Designing a nanobody against Shewanella glutaredoxin

The target is glutaredoxin from Shewanella: MTRVEIYGRPGCAYCSMVRRLFDSKQVAYRYYDVYAEPNRMQELRCRTKARNFPQVFIDEISMGGLEEILTLNKQQRLPI

The starting nanobody is: QVQLQESGGGLVQAGGSLRLSCAASGTDIEILLGGWYRQAPGKERELVASINVFDITGYADSVKGRFTISRDNAKNTVYLQMNSLKPEDTAVYYCAVGVQILTGGRRTEKYWGQGTQVTVSS

Folding the sequences together gives this model.
Amino acid sequence: MTRVEIYGRPGCAYCSMVRRLFDSKQVAYRYYDVYAEPNRMQELRCRTKARNFPQVFIDEISMGGLEEILTLNKQQRLPI
Amino acid sequence: QVQLQESGGGLVQAGGSLRLSCAASGTDIEILLGGWYRQAPGKERELVASINVFDITGYADSVKGRFTISRDNAKNTVYLQMNSLKPEDTAVYYCAVGVQILTGGRRTEKYWGQGTQVTVSS
């Protein structure tokens, strides 16, 4: 089973867009609001140097943010 | 139908270097995700380094600055260059790849290598 994790923050339209993309593909994911759970921000800092939101991980591997996910989706290369 | 061939492990003195290779073979495949994991005796398997199709990399804090993951898409191969090796790097190293099967609706499947021992003597 593919494991999808999404790190996001409040007021993040791109985070909502990524969630809608995975919802439309019927792919389960875990969503972490790093402001609501500060330990998730610390976790994220260890997993990537990127500071923009959202940040997506598939099977523990950093995929980047919305732009990267949309590009892979358009190319039919999302690893889900 | 996908097979992984890992190579490059062995015994090395502290401060030395090794380069691990993981080649995927199969018909009509593409590696989308690449990762190297390691497991030392009595410890849980940990992700050491990862790379995706955009060459976005990730590293465990314990190996940053010393290990470099890379890939050669034409050869369907993922590499781990390990420099400045320490005794605590001793572990079995596993290649893990997310491979897209390009026929039949484009599915992604996860494959693990058999593991290769890396031993760093003091």

All structures and changes in binding described here are computed predictions, not laboratory measurements.

Q: Binder Glu30, in CDR1, forms a salt bridge with target Arg77. In which direction does Glu30 to Gly shift predicted affinity?

A: Sharply downward. The variant has no reliable modelled pose, probably because glycine removes the charge pair and loosens the loop. The starting design remains the parent, the best design so far, on which the next step builds.

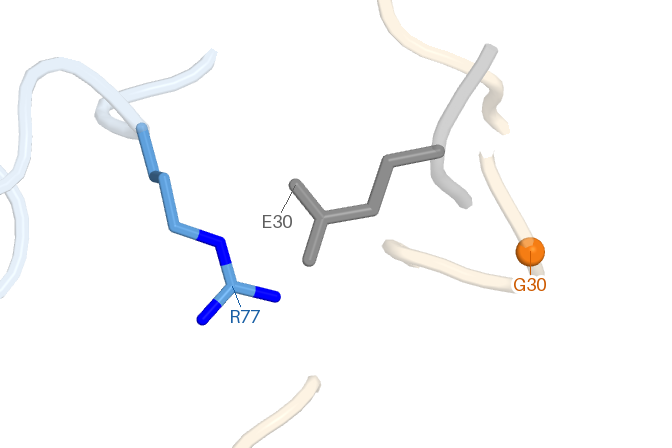
Binder Glu30 to Gly beside target Arg77, with the old side chain gray, the new residue orange and the target blue. Here and below, any dashes link polar atoms that lie close in one sampled model; the text goes by what most predictions agree on, which may be fewer bonds.

Q: Binder Leu33, in CDR1, rests against target Ile61, Met63 and Pro79, while Gly58, in CDR2, has no steady contact. Does a variant with Leu33 to Tyr and Gly58 to Tyr retain less affinity than the parent?

A: No, it is predicted to hold far more, and becomes the parent. Tyr33 keeps leucine's contacts and adds packing and a hydrogen bond with target Asp59. Tyr58 reaches target Arg47, and binder Leu47 moves from target Glu60 to Ile61. Tyrosine's ring and hydroxyl seem suited to a nonpolar patch with a charged edge, but either replacement could supply the gain.

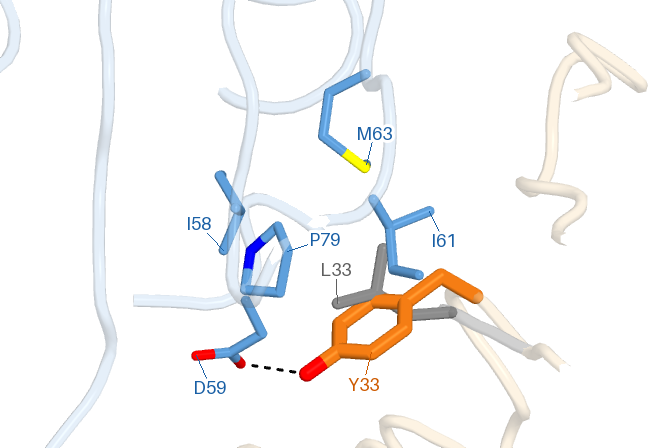
Binder Leu33 to Tyr among target Asp59, Ile61, Met63 and Pro79.

Q: Binder Lys110, in CDR3, touches target Asp59. Does Lys110 to Gln weaken or strengthen the grip?

A: It strengthens the predicted grip and is carried forward. Gln110 touches the same aspartate, so the contacts do not explain the gain.

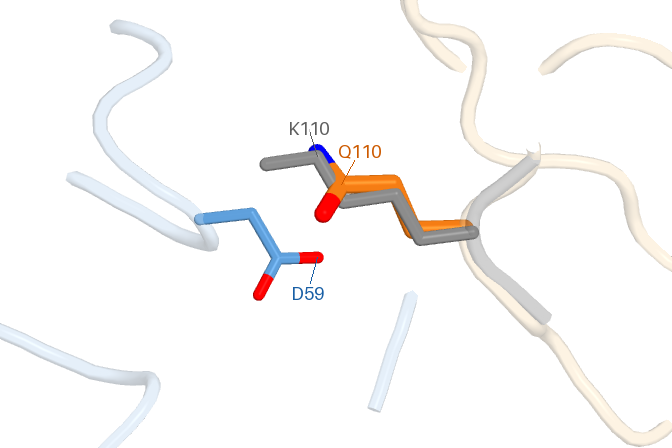
Binder Lys110 to Gln beside target Asp59.

Q: Binder Phe54, in CDR2, lies against Glu68, Thr71 and Leu72 on a target helix. Which way does Phe54 to Lys move affinity?

A: Downward; a large drop is predicted. Lys54 forms a salt bridge with target Glu67 but leaves Thr71 and Leu72. The binder shifts, and its Tyr33 loses target Asp59. A new charge pair apparently cannot replace the nonpolar packing.

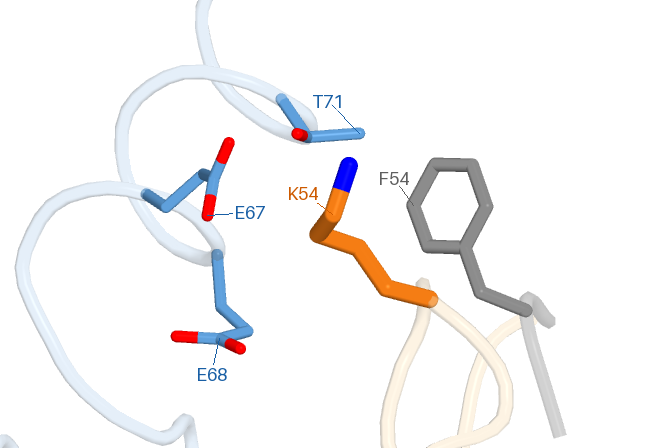
Binder Phe54 to Lys near target Glu67, Glu68 and Thr71, with the parent overlaid on the variant's pose.

Q: In CDR2, binder Ile56 touches target Glu68, and binder Tyr58 touches target Arg47. Does combining Ile56 to Leu with Tyr58 to Glu leave less affinity than the parent has?

A: Yes, far less is predicted. Leu56 has no steady contact, and Glu58 hydrogen-bonds to target Thr48 instead of packing against Arg47. The pose shifts, breaking the hydrogen bond between binder framework Tyr37 and target Glu60. Lost packing may be responsible, though the two replacements cannot be separated.

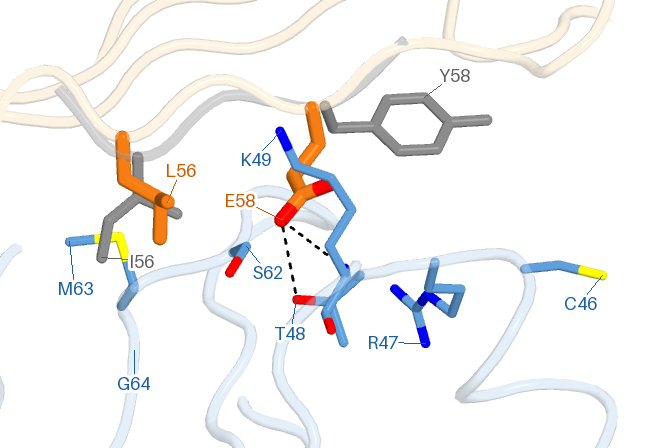
Binder Ile56 to Leu and Tyr58 to Glu near target Arg47, Thr48, Ser62 and Met63.

Q: Binder Phe54 still meets target Glu68, Thr71 and Leu72. Does Phe54 to Tyr loosen or tighten the grip?

A: It greatly loosens the modelled grip. Of those partners, Tyr54 keeps only Glu68, and the shifted binder again loses its hydrogen bond to target Asp59. The added hydroxyl may be too bulky or too polar for this spot.

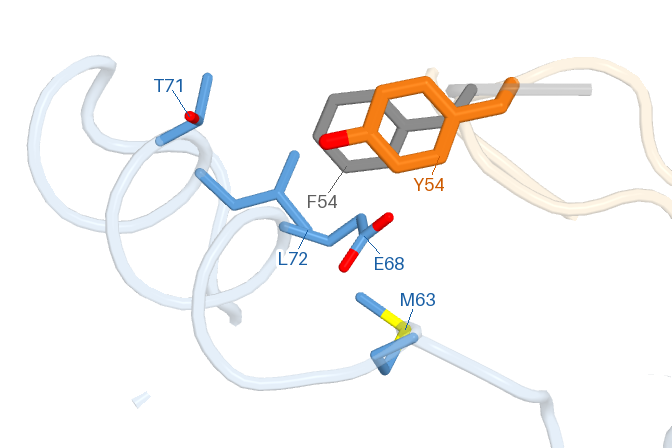
Binder Phe54 to Tyr beside target Met63, Glu68, Thr71 and Leu72.

Q: Against those same three target helix residues, in which direction does binder Phe54 to Leu shift affinity?

A: Upward; predicted affinity rises, and this variant becomes the parent. Leu54 keeps all three contacts. Binder Val53 now reaches target Arg77, and binder Ile56 adds target Ser62 and Met63, although binder Asn52 loses its hydrogen bond to the Ser62 backbone. A smaller side chain that stays nonpolar probably lets CDR2 settle closer.

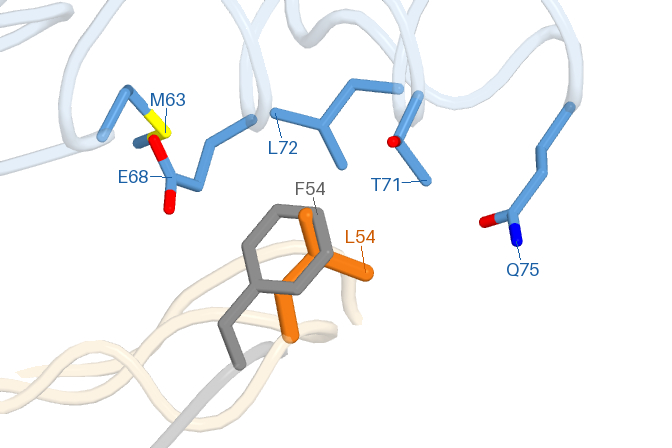
Binder Phe54 to Leu among target Met63, Glu68, Thr71, Leu72 and Gln75.

Q: Binder Leu54 now covers target Glu68, Thr71 and Leu72. Does the Leu54 to Asn variant retain less affinity than the parent?

A: Yes, it is expected to retain much less. Asn54 hydrogen-bonds to target Glu68 and Thr71, but the binder shifts, pulling its Leu32 off target Pro79 and its Tyr33 off target Asp59. Asparagine is close to leucine in size, so polarity is the likely problem.

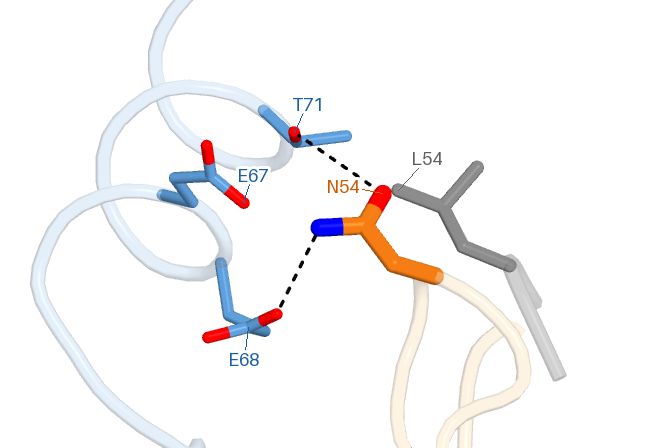
Binder Leu54 to Asn near target Glu67, Glu68 and Thr71, with the parent overlaid on the variant's pose.

Q: Binder Val53, in CDR2, touches target Arg77, and Thr108, in CDR3, rests on target Pro79. Do Val53 to His and Thr108 to Gly together weaken or strengthen the grip?

A: They weaken the predicted grip severely, and no dependable pose emerges. Histidine may crowd the interface and glycine may give up packing, but this step isolates neither.

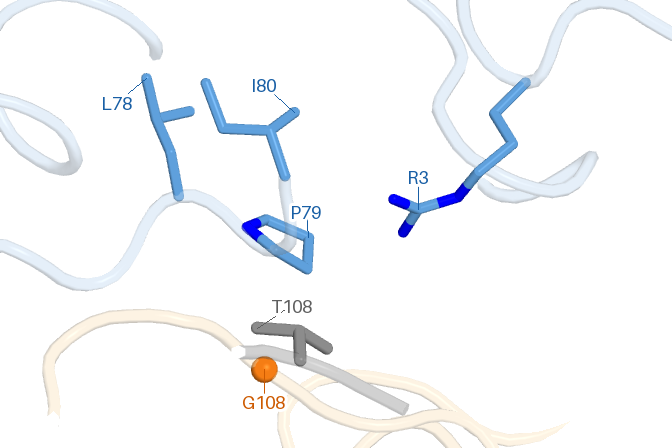
Binder Thr108 to Gly near target Arg3, Leu78, Pro79 and Ile80.

Q: Binder Ile56 contacts target Ser62, Met63 and Glu68, and binder Tyr58 contacts target Arg47. Which way do Ile56 to Met and Tyr58 to Gln move affinity?

A: Downward; computed affinity falls steeply. The binder docks differently, with Met56 keeping only target Glu68 and Gln58 meeting target Lys49 and Ala50. These flexible side chains may brace CDR2 less well than a branched chain and a ring.

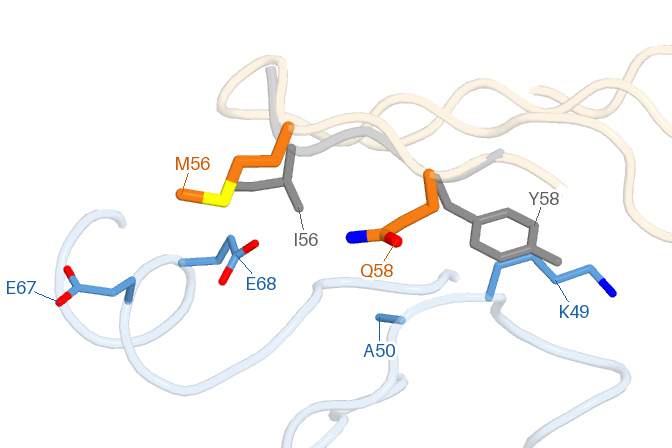
Binder Ile56 to Met and Tyr58 to Gln near target Lys49, Ala50 and Glu68, with the parent overlaid on the variant's pose.

Q: Binder Glu30 pairs with target Arg77, and binder Thr108 touches target Pro79. Does a variant with Glu30 to Tyr and Thr108 to Arg hold less affinity than the parent?

A: Yes, much less is predicted. Tyr30 offers target Arg77 a hydrogen bond in place of the salt bridge. Arg108 bonds to the backbone of target Pro79 and reaches Ile80. Binder Asp61 gains a salt bridge with target Lys49, while binder Arg106 leaves target Gln76. Despite the new contacts, removing an acid and adding a base may be costly near the target's arginines.

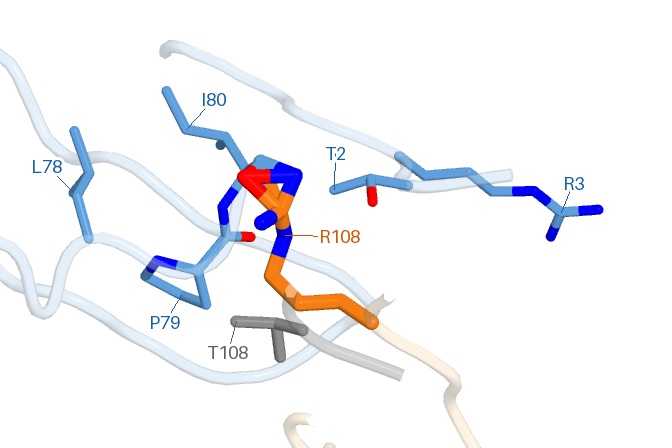
Binder Thr108 to Arg near target Arg3, Leu78, Pro79 and Ile80.

Q: Binder Tyr33 hydrogen-bonds to target Asp59 and lies against Ile61, Met63 and Pro79. Does Tyr33 to Ile weaken or strengthen the grip?

A: It greatly weakens the predicted grip, leaving no trustworthy pose. Isoleucine cannot make that hydrogen bond. Leucine could not either, yet supported a pose in the starting design, so branching next to the backbone may also fit poorly.

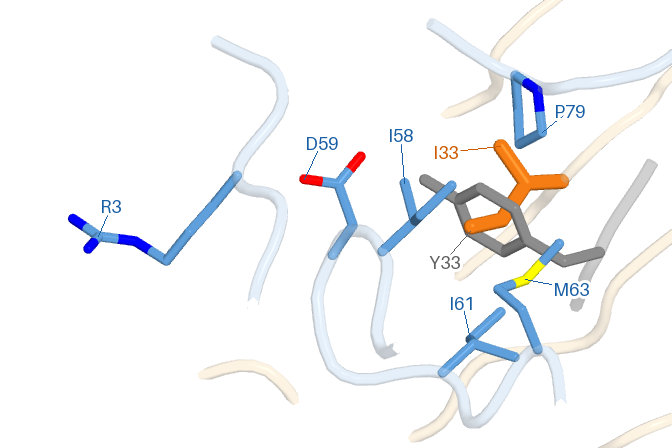
Binder Tyr33 to Ile among target Asp59, Ile61, Met63 and Pro79.

Q: Binder Tyr33 covers that same patch, sharing target Pro79 with binder Thr108. In which direction do Tyr33 to Pro and Thr108 to Tyr shift affinity?

A: Downward; a large loss is expected, and the binder's placement is uncertain. Proline could distort CDR1, or tyrosine could overfill position 108; their separate effects are unknown.

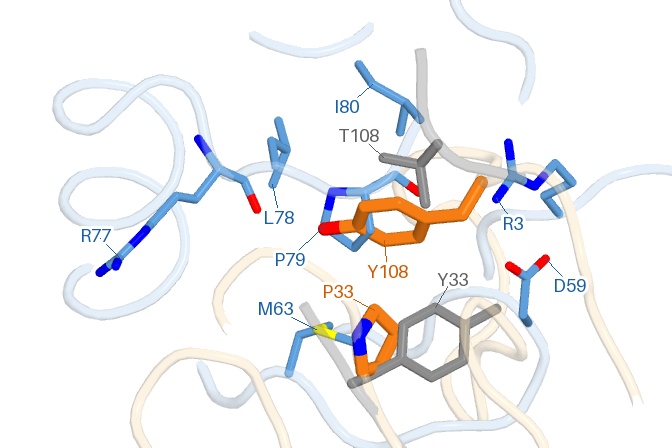
Binder Tyr33 to Pro and Thr108 to Tyr, overlaid on the parent's pose near target Asp59, Met63 and Pro79.

Q: Binder Val53 sits against target Arg77. Does the Val53 to Trp variant retain less affinity than the parent?

A: Yes, far less is predicted, with no reliable pose. Together with the earlier step involving histidine, this suggests little room for a ring here.

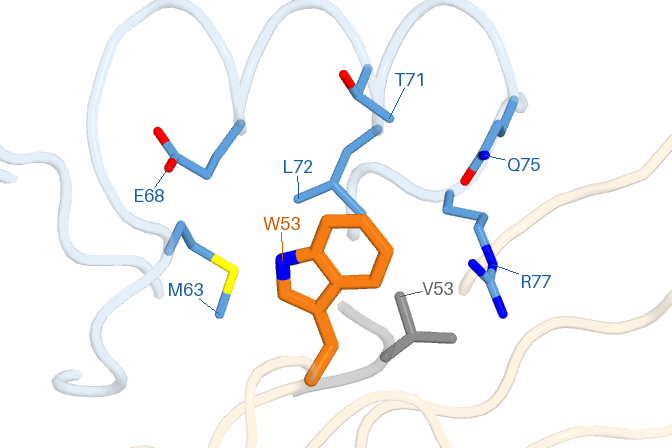
Binder Val53 to Trp near target Met63, Leu72, Gln75 and Arg77.

Q: Binder Thr108 leans on target Pro79. Does Thr108 to Asp loosen or tighten the grip?

A: It loosens the modelled grip considerably. The binder shifts, Asp108 forms a salt bridge with target Arg9, and binder Arg106 loses target Gln76. A charged group probably suits proline's nonpolar ring less well than threonine's methyl does.

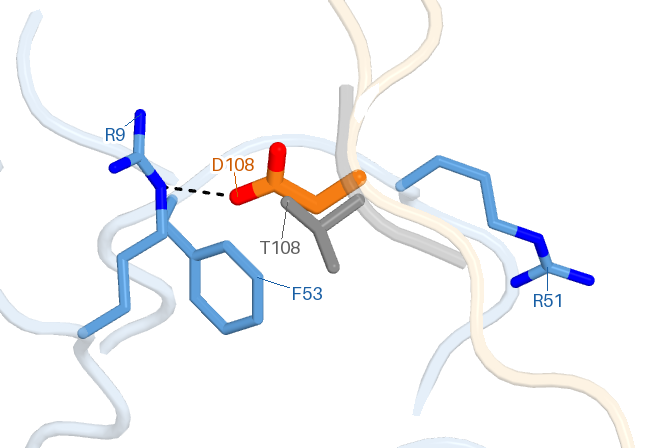
Binder Thr108 to Asp near target Arg9, Arg51 and Phe53, with the parent overlaid on the variant's pose.

Q: Binder Tyr33 spans target Asp59, Ile61, Met63 and Pro79. Which way does Tyr33 to Asn move affinity?

A: Downward; predicted affinity drops sharply, and no convincing pose appears. Asparagine can donate a hydrogen bond, but is probably too short and polar to cover this patch.

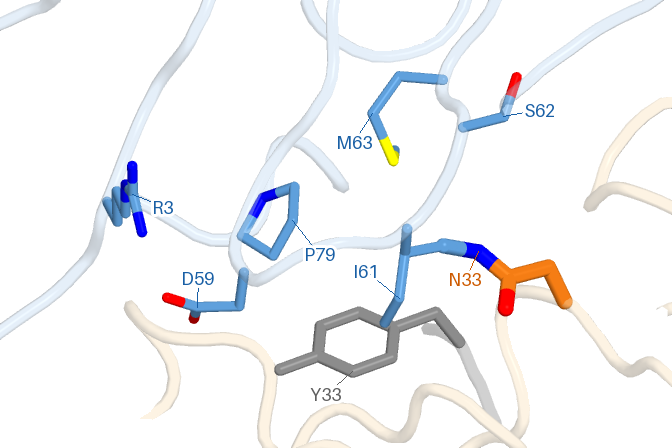
Binder Tyr33 to Asn among target Asp59, Ile61, Met63 and Pro79.

Q: Binder Tyr33 bonds to target Asp59 while covering the nonpolar patch beside it. Does the Tyr33 to Ser variant keep less affinity than the parent?

A: Yes, it is computed to keep far less. The binder adopts another pose, in which Ser33 only grazes target Ile61 and Ser62. A hydroxyl seems insufficient without the ring's reach and surface.

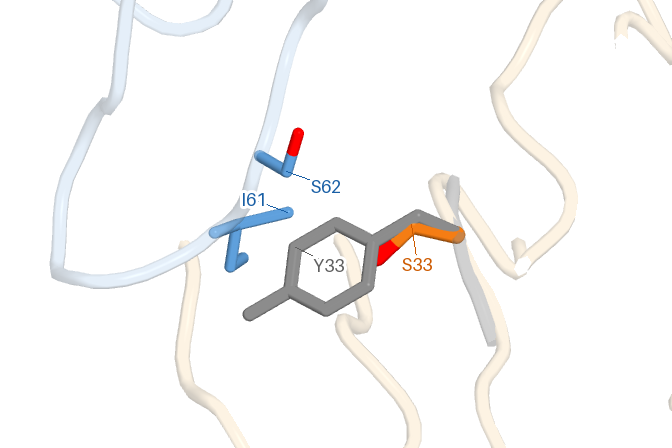
Binder Tyr33 to Ser near target Ile61 and Ser62, with the parent overlaid on the variant's pose.

The best design carries Leu33 to Tyr, Phe54 to Leu, Gly58 to Tyr and Lys110 to Gln. Its interface is modelled with confidence, and it is predicted to bind far better than the starting nanobody.

Its sequence is: QVQLQESGGGLVQAGGSLRLSCAASGTDIEILYGGWYRQAPGKERELVASINVLDITYYADSVKGRFTISRDNAKNTVYLQMNSLKPEDTAVYYCAVGVQILTGGRRTEQYWGQGTQVTVSS

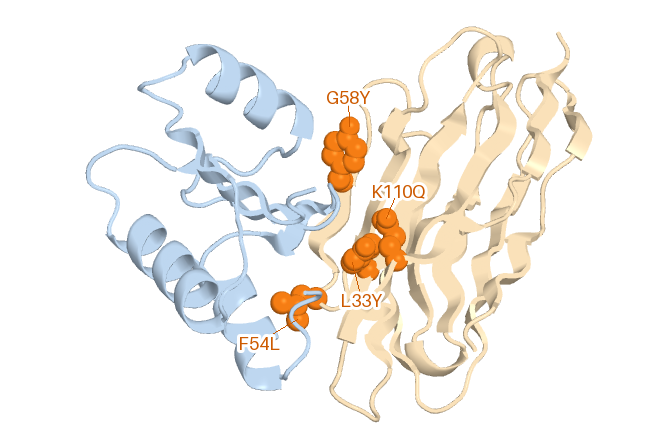
The whole final complex, with the target pale blue, the binder pale orange and the replaced side chains as orange spheres.

The predictions favor a binder that covers the target's nonpolar Ile61, Met63 and Pro79 and meets the charges around them. In CDR1, that means tyrosine at 33, to pack there and bond to target Asp59, with Leu32 and an acidic Glu30 against target Arg77. In CDR2, they favor a small valine at 53 and a nonpolar side chain at 54 against the target helix, with leucine ahead of phenylalanine. Binder Ile56 and Tyr58 add packing, though they change only in paired replacements. In CDR3, they favor threonine at 108 and glutamine over lysine at 110. Binder Tyr37 and Gln100, never varied, hydrogen-bond to target Glu60 and the backbone of target Gln76, respectively.

The predictions argue against glycine at binder position 30, giving up the ring at 33, bulk at 53, polar groups at 54 and an acid at 108. A new salt bridge or hydrogen bond appears to be a poor trade when it comes with a shifted pose and lost packing.